The surface this binder covers is a stretch of beta strands and neighboring loops on a C1q domain-containing protein from an unclassified Picosynechococcus. Much of it is hydrophobic, but it also offers backbone groups for hydrogen bonding and a few charged side chains.

Here is the target: MLRGLIKPDGTIYSGSGFTSRKISTGLYEITFSTRFADHPAVIATQDFPNTVNSSGGDTRDNAVVVDISQRKCRIKCGGGSGSASDRYFSFLAIGLR

And here is the starting minibinder, 63 residues long: SWMEELKRQAREAFQYMAAEWGLTEAQIARMLEQLIRQMGFTPEEEREFRRFARELLRELFGH

Structure prediction before any mutation:
């Protein structure tokens, strides 16, 4: 199981067992340091309002998991208009066994 | 069992995410729902994990 909090620039705020980079505006790639034995479950959520420990934000903001493999995943963040936007997001990756 | 290990790991991760990253009850409830959708549970396993998820949310956020 991996958990991470990623900054808008694609660098890691918190978490270990993976690396992270921003590919383009709002698009992030998380590479697992150890390959999962099977296709993992990956779940992501944006932090409001693009800051840690904030009580504000737009509930229309979303983080979409757009690719998953045993080795990596991609997460796309968007703003209230649906346009790709750089955001803080949290993710969880869980392998079975 | 694998279900008990999954619950243990999920509890640890979500406790950390709520306490250290400030994820809200709504965010964690949504993450738990998405986890259920991806794990390929049998109906019995899903019922068991949903009970666990309800208990976890109560533990993390109170009544």
């Amino acid at each position: 199981m991996l958990r991470g909090l990623i900054k808008p620039d694609g660098t890691i705020y918190s978490g270990s067992g993976f690396t992270s980079r921003k590919i383009s505006t709002g698009l992030y790639e998380i590479t697992f340091s150890t390959r999962f034995a099977d296709h993992p479950a990956v779940i992501a959520t944006q932090d409001f309002p693009n800051t840690v420990n904030s009580s504000g934000g737009d509930t229309r903001d979303n983080a979409v998991v757009v690719d998953i493999s045993q080795r990596k995943c991609r997460i796309k963040c968007g703003g209230g208009s649906g346009s790709a936007s750089d955001r803080y997001f949290s993710f969880l990756a869980i392998g079975l066994r | 069992s694998w279900m008990e290990e999954l619950k243990r790991q999920a509890r640890e991760a979500f406790q950390y995410m709520a306490a250290e990253w400030g994820l809200t009850e709504a965010q964690i409830a949504r993450m738990l729902e998405q986890l259920i959708r991806q794990m390929g549970f049998t109906p019995e396993e899903e019922r068991e994990f949903r009970r666990f998820a309800r208990e976890l949310l109560r533990e993390l956020f109170g009544h």

The binder's first helix lies along target M1, R3 and L92, and its second follows the strand from target A41 to Q46. All structures and outcomes here come from a predictive model, not from measurement. Each trial modifies the best design so far, which we call the parent.

## Trial 1: E12K

We begin with E12K, a predicted loss. Neither side chain at this first-helix position keeps contact with the target, so the contacts do not explain the result.

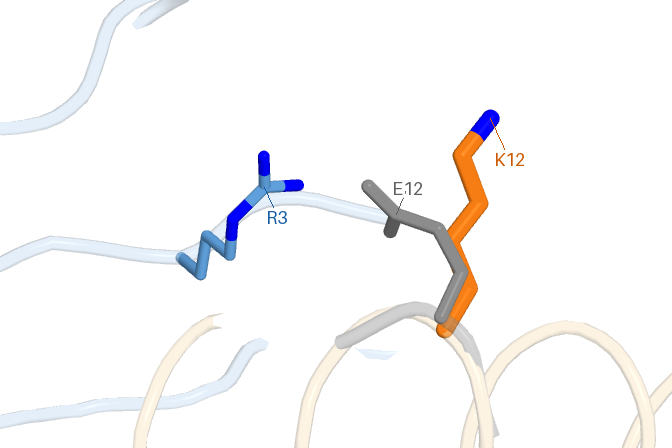
E12K is shown with target R3, with the old side chain gray, the new one orange and the target blue. Only one of the repeated predictions is pictured each time, with dashes for its possible hydrogen bonds; the discussion ignores those that don't recur across predictions.

## Trial 2: F14Y+Y16D

F14Y+Y16D is predicted to destabilize the complex. Binder Y14 still rests on target L92, and D16 even adds a salt bridge to target R3. Perhaps removing water from the new polar groups costs more than the bridge repays, but we cannot separate the substitutions.

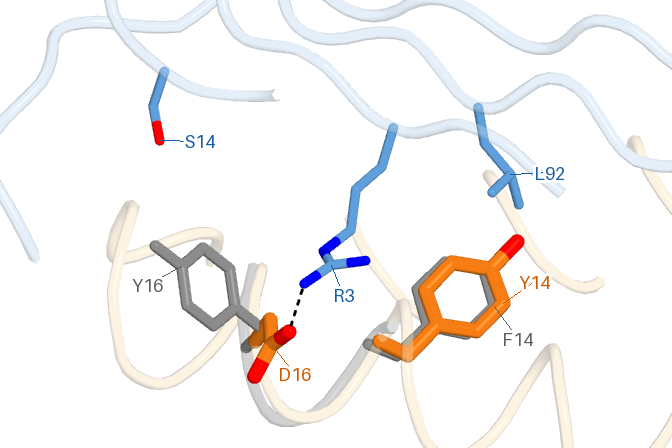
F14Y+Y16D appears with target R3, S14 and L92.

## Trial 3: A13I+M39L

With A13I+M39L, predicted affinity falls. In the parent, A13 grazes target M1, R3 and L92, while M39 lies against target L96. The variant cannot be placed reliably, so crowding by the larger isoleucine is only a guess.

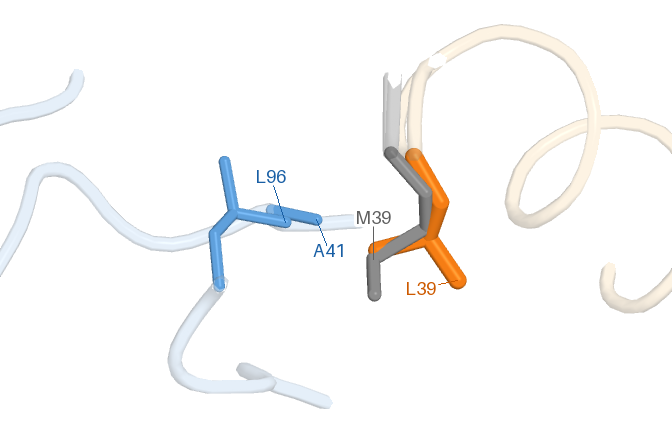
M39L is shown with target A41 and L96.

## Trial 4: E5R+Y16L

E5R+Y16L is favored by the calculation and becomes the parent. Binder position 5 has no lasting target contact before or after. L16 takes over the tyrosine's packing against target R3, while binder M17 loses its own. An aliphatic side chain apparently suffices beside the arginine's hydrocarbon stem, though either substitution could supply the gain.

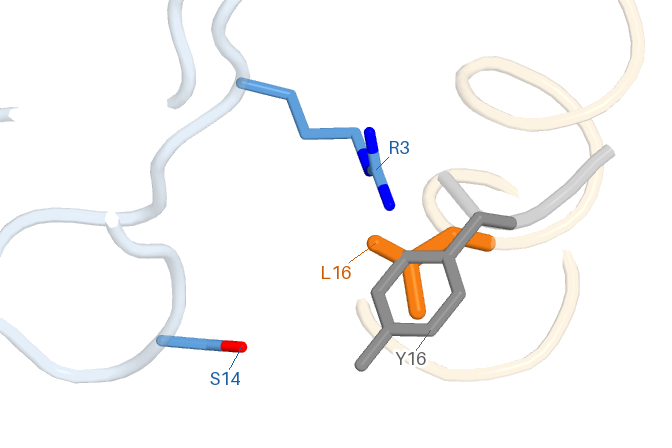
Y16L appears with target R3 and S14.

## Trial 5: A10T+W21L

A10T+W21L brings a large predicted loss. Binder position 10 only brushes target M1 either way. W21, however, spreads across target R3, G4, L5, S14 and S90 and hydrogen-bonds to S14, whereas leucine reaches only L5. Losing the broad indole ring is the likely cause, and new contacts elsewhere, including a salt bridge from binder E20 to target R3, do not compensate.

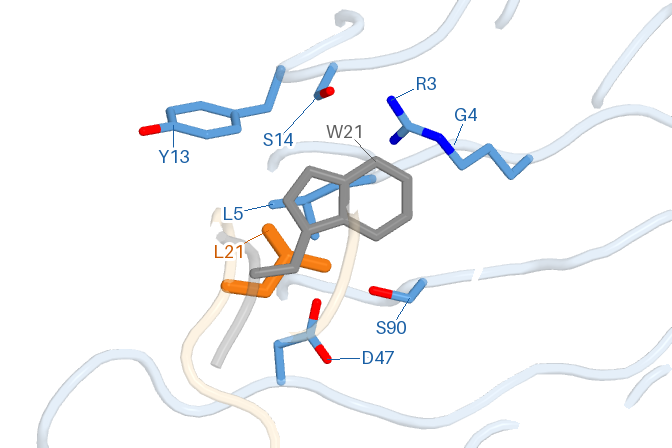
W21L is shown with target residues including R3, G4, L5, S14 and S90.

## Trial 6: L16R+Q27V

For L16R+Q27V, the predicted effect is negative. Binder R16 brings a positive charge close to target R3. On the second helix, V27 touches target T45 but gives up glutamine's hydrogen bonds to T45 and the Q46 backbone. Both repulsion and lost bonds may contribute.

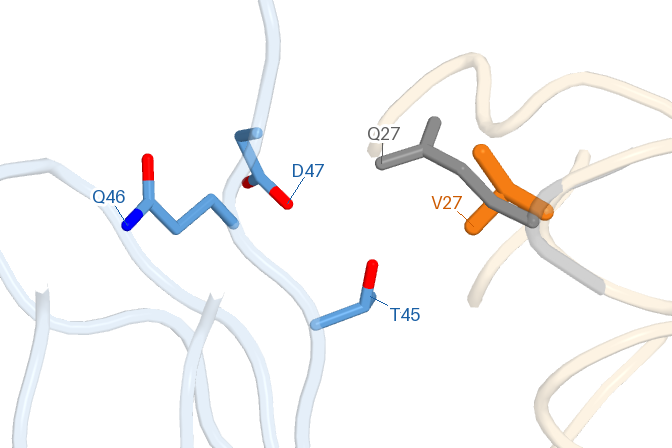
Q27V appears with target T45, Q46 and D47.

## Trial 7: W2M+A13G

W2M+A13G is predicted to stabilize the complex, and we carry both substitutions forward. Binder position 2 trades packing against target R97 for a light touch on L96, while G13, like alanine, hardly meets the target. Elsewhere, target I94 gains binder L6 and Q9 as partners and loses L35 and M39, and Q9 bonds to the target's G95 backbone. The smaller side chains may let the first helix settle differently.

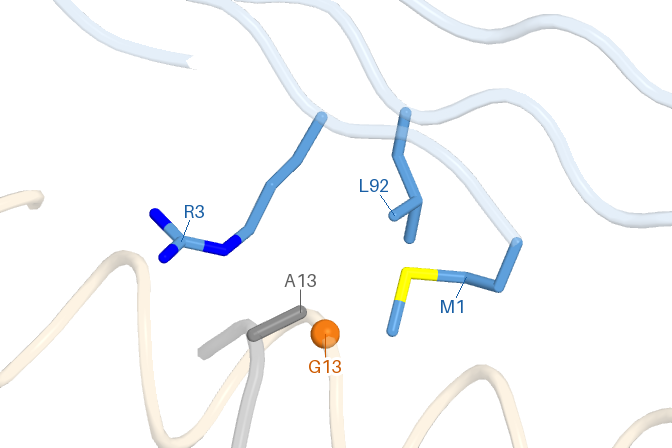
A13G is shown with target M1, R3 and L92.

## Trial 8: Q34W

Q34W is strongly disfavored by the calculation. The parent's Q34 lies against target I43 and hydrogen-bonds to the backbone of target A44. The variant has no dependable bound arrangement, but we can infer that a bulky ring is a poor replacement for a slender amide here.

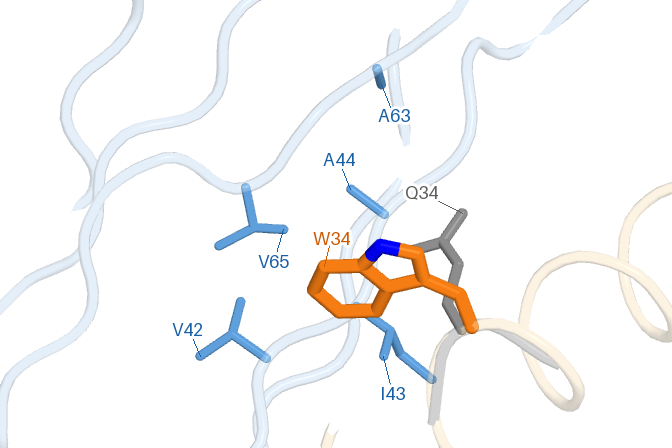
Q34W, laid onto the parent's pose, appears with target V42, I43, A44, A63 and V65.

## Trial 9: Q34L+L35V

Predicted affinity falls sharply with Q34L+L35V. Both parent residues contact target I43, and the variant's placement is uncertain. Leucine cannot make glutamine's bond to target A44, and valine is shorter and less suited to a helix than the leucine it replaces, so either could matter.

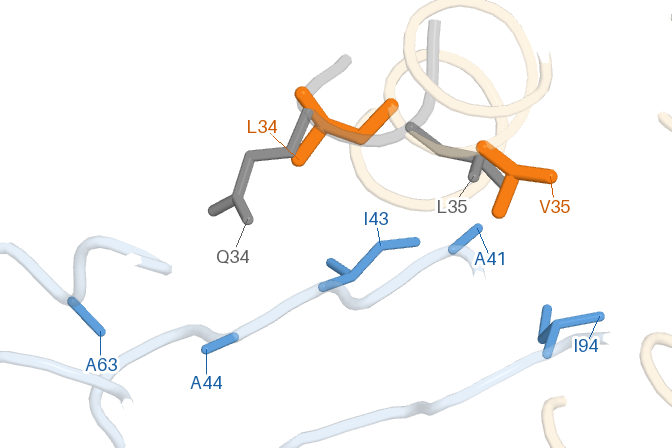
Q34L+L35V is shown with target A41, I43, A44, A63 and I94.

## Trial 10: M17R+Q38R

M17R+Q38R is predicted to destabilize the complex greatly. In the parent, M17 rests on target R3 and L92, while Q38 touches target A41 and bonds to the V42 backbone. No reliable pose emerges, although arginine plausibly suits neither the positive R3 nor these nonpolar neighbors.

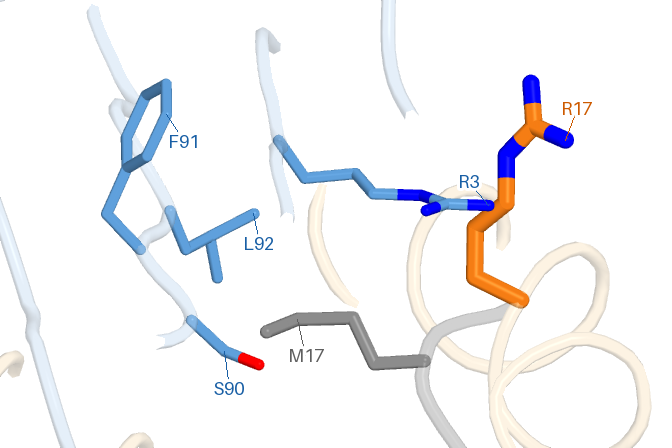
M17R appears with target R3, S90, F91 and L92.

## Trial 11: Q9M

Q9M alone gives a large predicted loss. Methionine preserves the packing against target M1 and I94 but loses the hydrogen bond to the G95 backbone. This suggests that the amide matters, though binder M31 also loses contact with target A44.

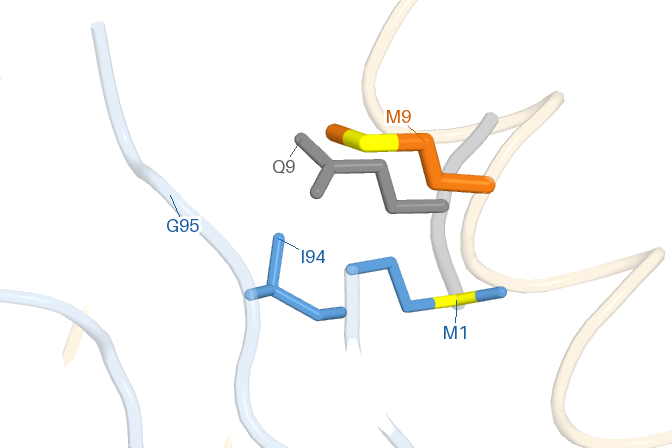
Q9M is shown with target M1, I94 and G95.

## Trial 12: A10Y+Q34V

The predicted effect of A10Y+Q34V is strongly negative. Binder A10 only skims target I94, and the variant cannot be positioned with confidence. Valine lacks the amide that bonds to target A44, a loss shared by every replacement of Q34 so far, but the tyrosine's bulk could also hurt.

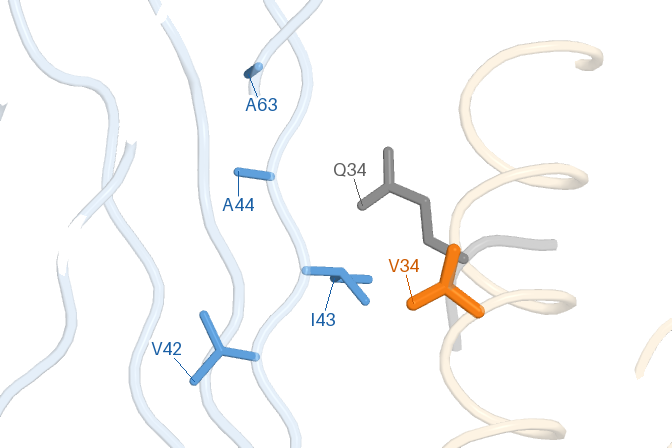
Q34V appears with target V42, I43, A44 and A63.

## Trial 13: G13P+M31Q

The calculation heavily disfavors G13P+M31Q. The parent's M31 covers target I43, A44 and T45, and G13 faces the target with little contact. Without a trustworthy pose, we can only suspect that proline distorts the first helix or that glutamine weakens hydrophobic packing.

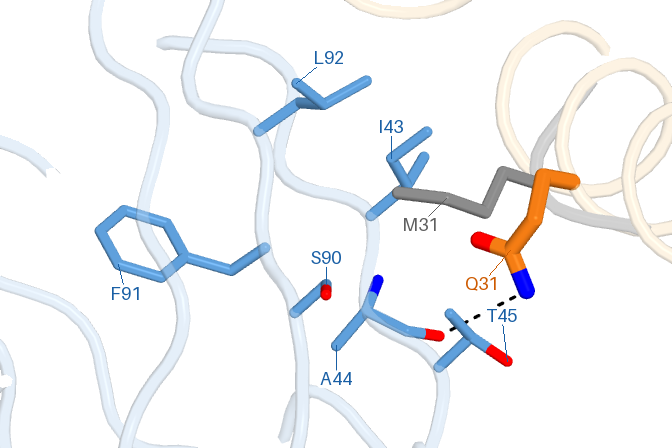
M31Q is shown with target residues including I43, A44 and T45.

## Trial 14: L35I+Q38T

With L35I+Q38T, predicted affinity falls steeply. Binder I35 still meets target I43, but T38 loses both the packing on target A41 and the bond to the V42 backbone. Threonine is probably too short, although this pair does not isolate its effect.

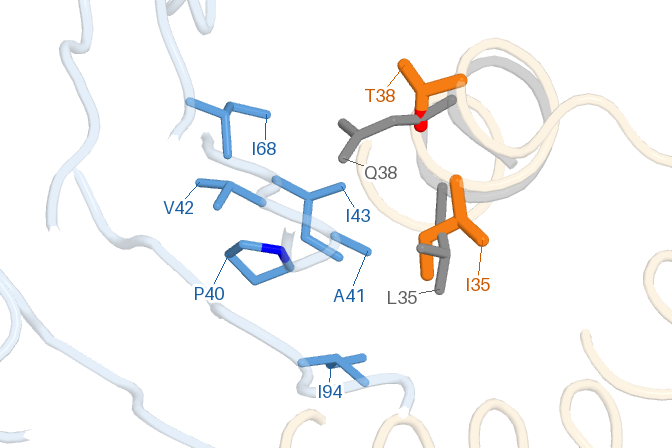
L35I+Q38T appears with target residues including A41, V42 and I43.

## Trial 15: Q9E+Q38Y

Q9E+Q38Y produces a large predicted loss. Both parent glutamines bond to the target's backbone, at G95 and V42 respectively. The new contacts are uncertain, but glutamate's lack of a hydrogen-bond donor and tyrosine's different shape could each be responsible.

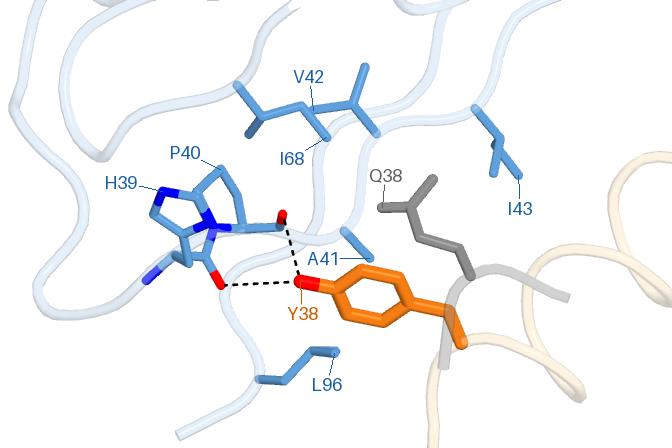
Q38Y is shown with target residues including A41, V42 and L96.

## Trial 16: Q15R

Q15R is a predicted gain, and we keep it. Neither residue at this first-helix position makes a persistent target contact, so the interface offers no direct explanation.

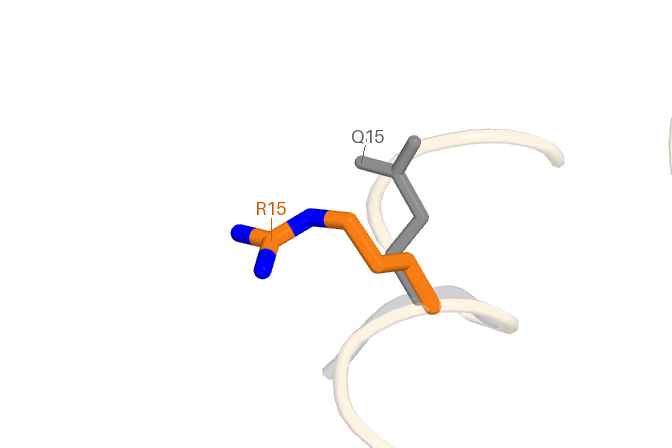
Q15R appears with no target residue close enough to draw.

## What this surface asks of a binder

The best design carries W2M+E5R+A13G+Q15R+Y16L. It has a confidently modelled interface and is strongly favored over the start by the calculation.

Its sequence is: SMMERLKRQAREGFRLMAAEWGLTEAQIARMLEQLIRQMGFTPEEEREFRRFARELLRELFGH

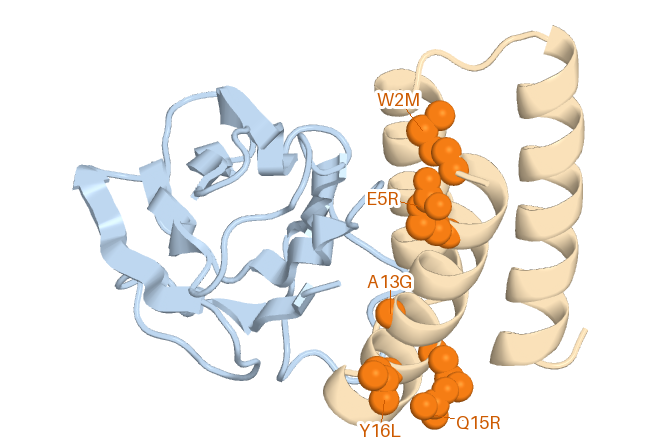
The final complex shows the target in pale blue and the binder in pale orange, with substituted side chains as orange spheres.

The predictions favor hydrophobic packing combined with hydrogen bonds to the target's backbone. On the binder, that means a broad aromatic W21 over target R3 to L5, and nonpolar F14, M17, M31 and L35 across target I43 and L92. It also means glutamines at 9, 27, 34 and 38, reaching the backbone of target G95, Q46, A44 and V42 respectively. The evidence is most direct at positions 9 and 34, each changed on its own.

Beside target R3, the favored binder has a tiny G13, a nonpolar L16 and a salt-bridging E20. The predictions argue against removing the glutamine amides and, judging from paired substitutions, against shrinking W21, putting isoleucine or proline at 13, or placing arginine at 16 or 17.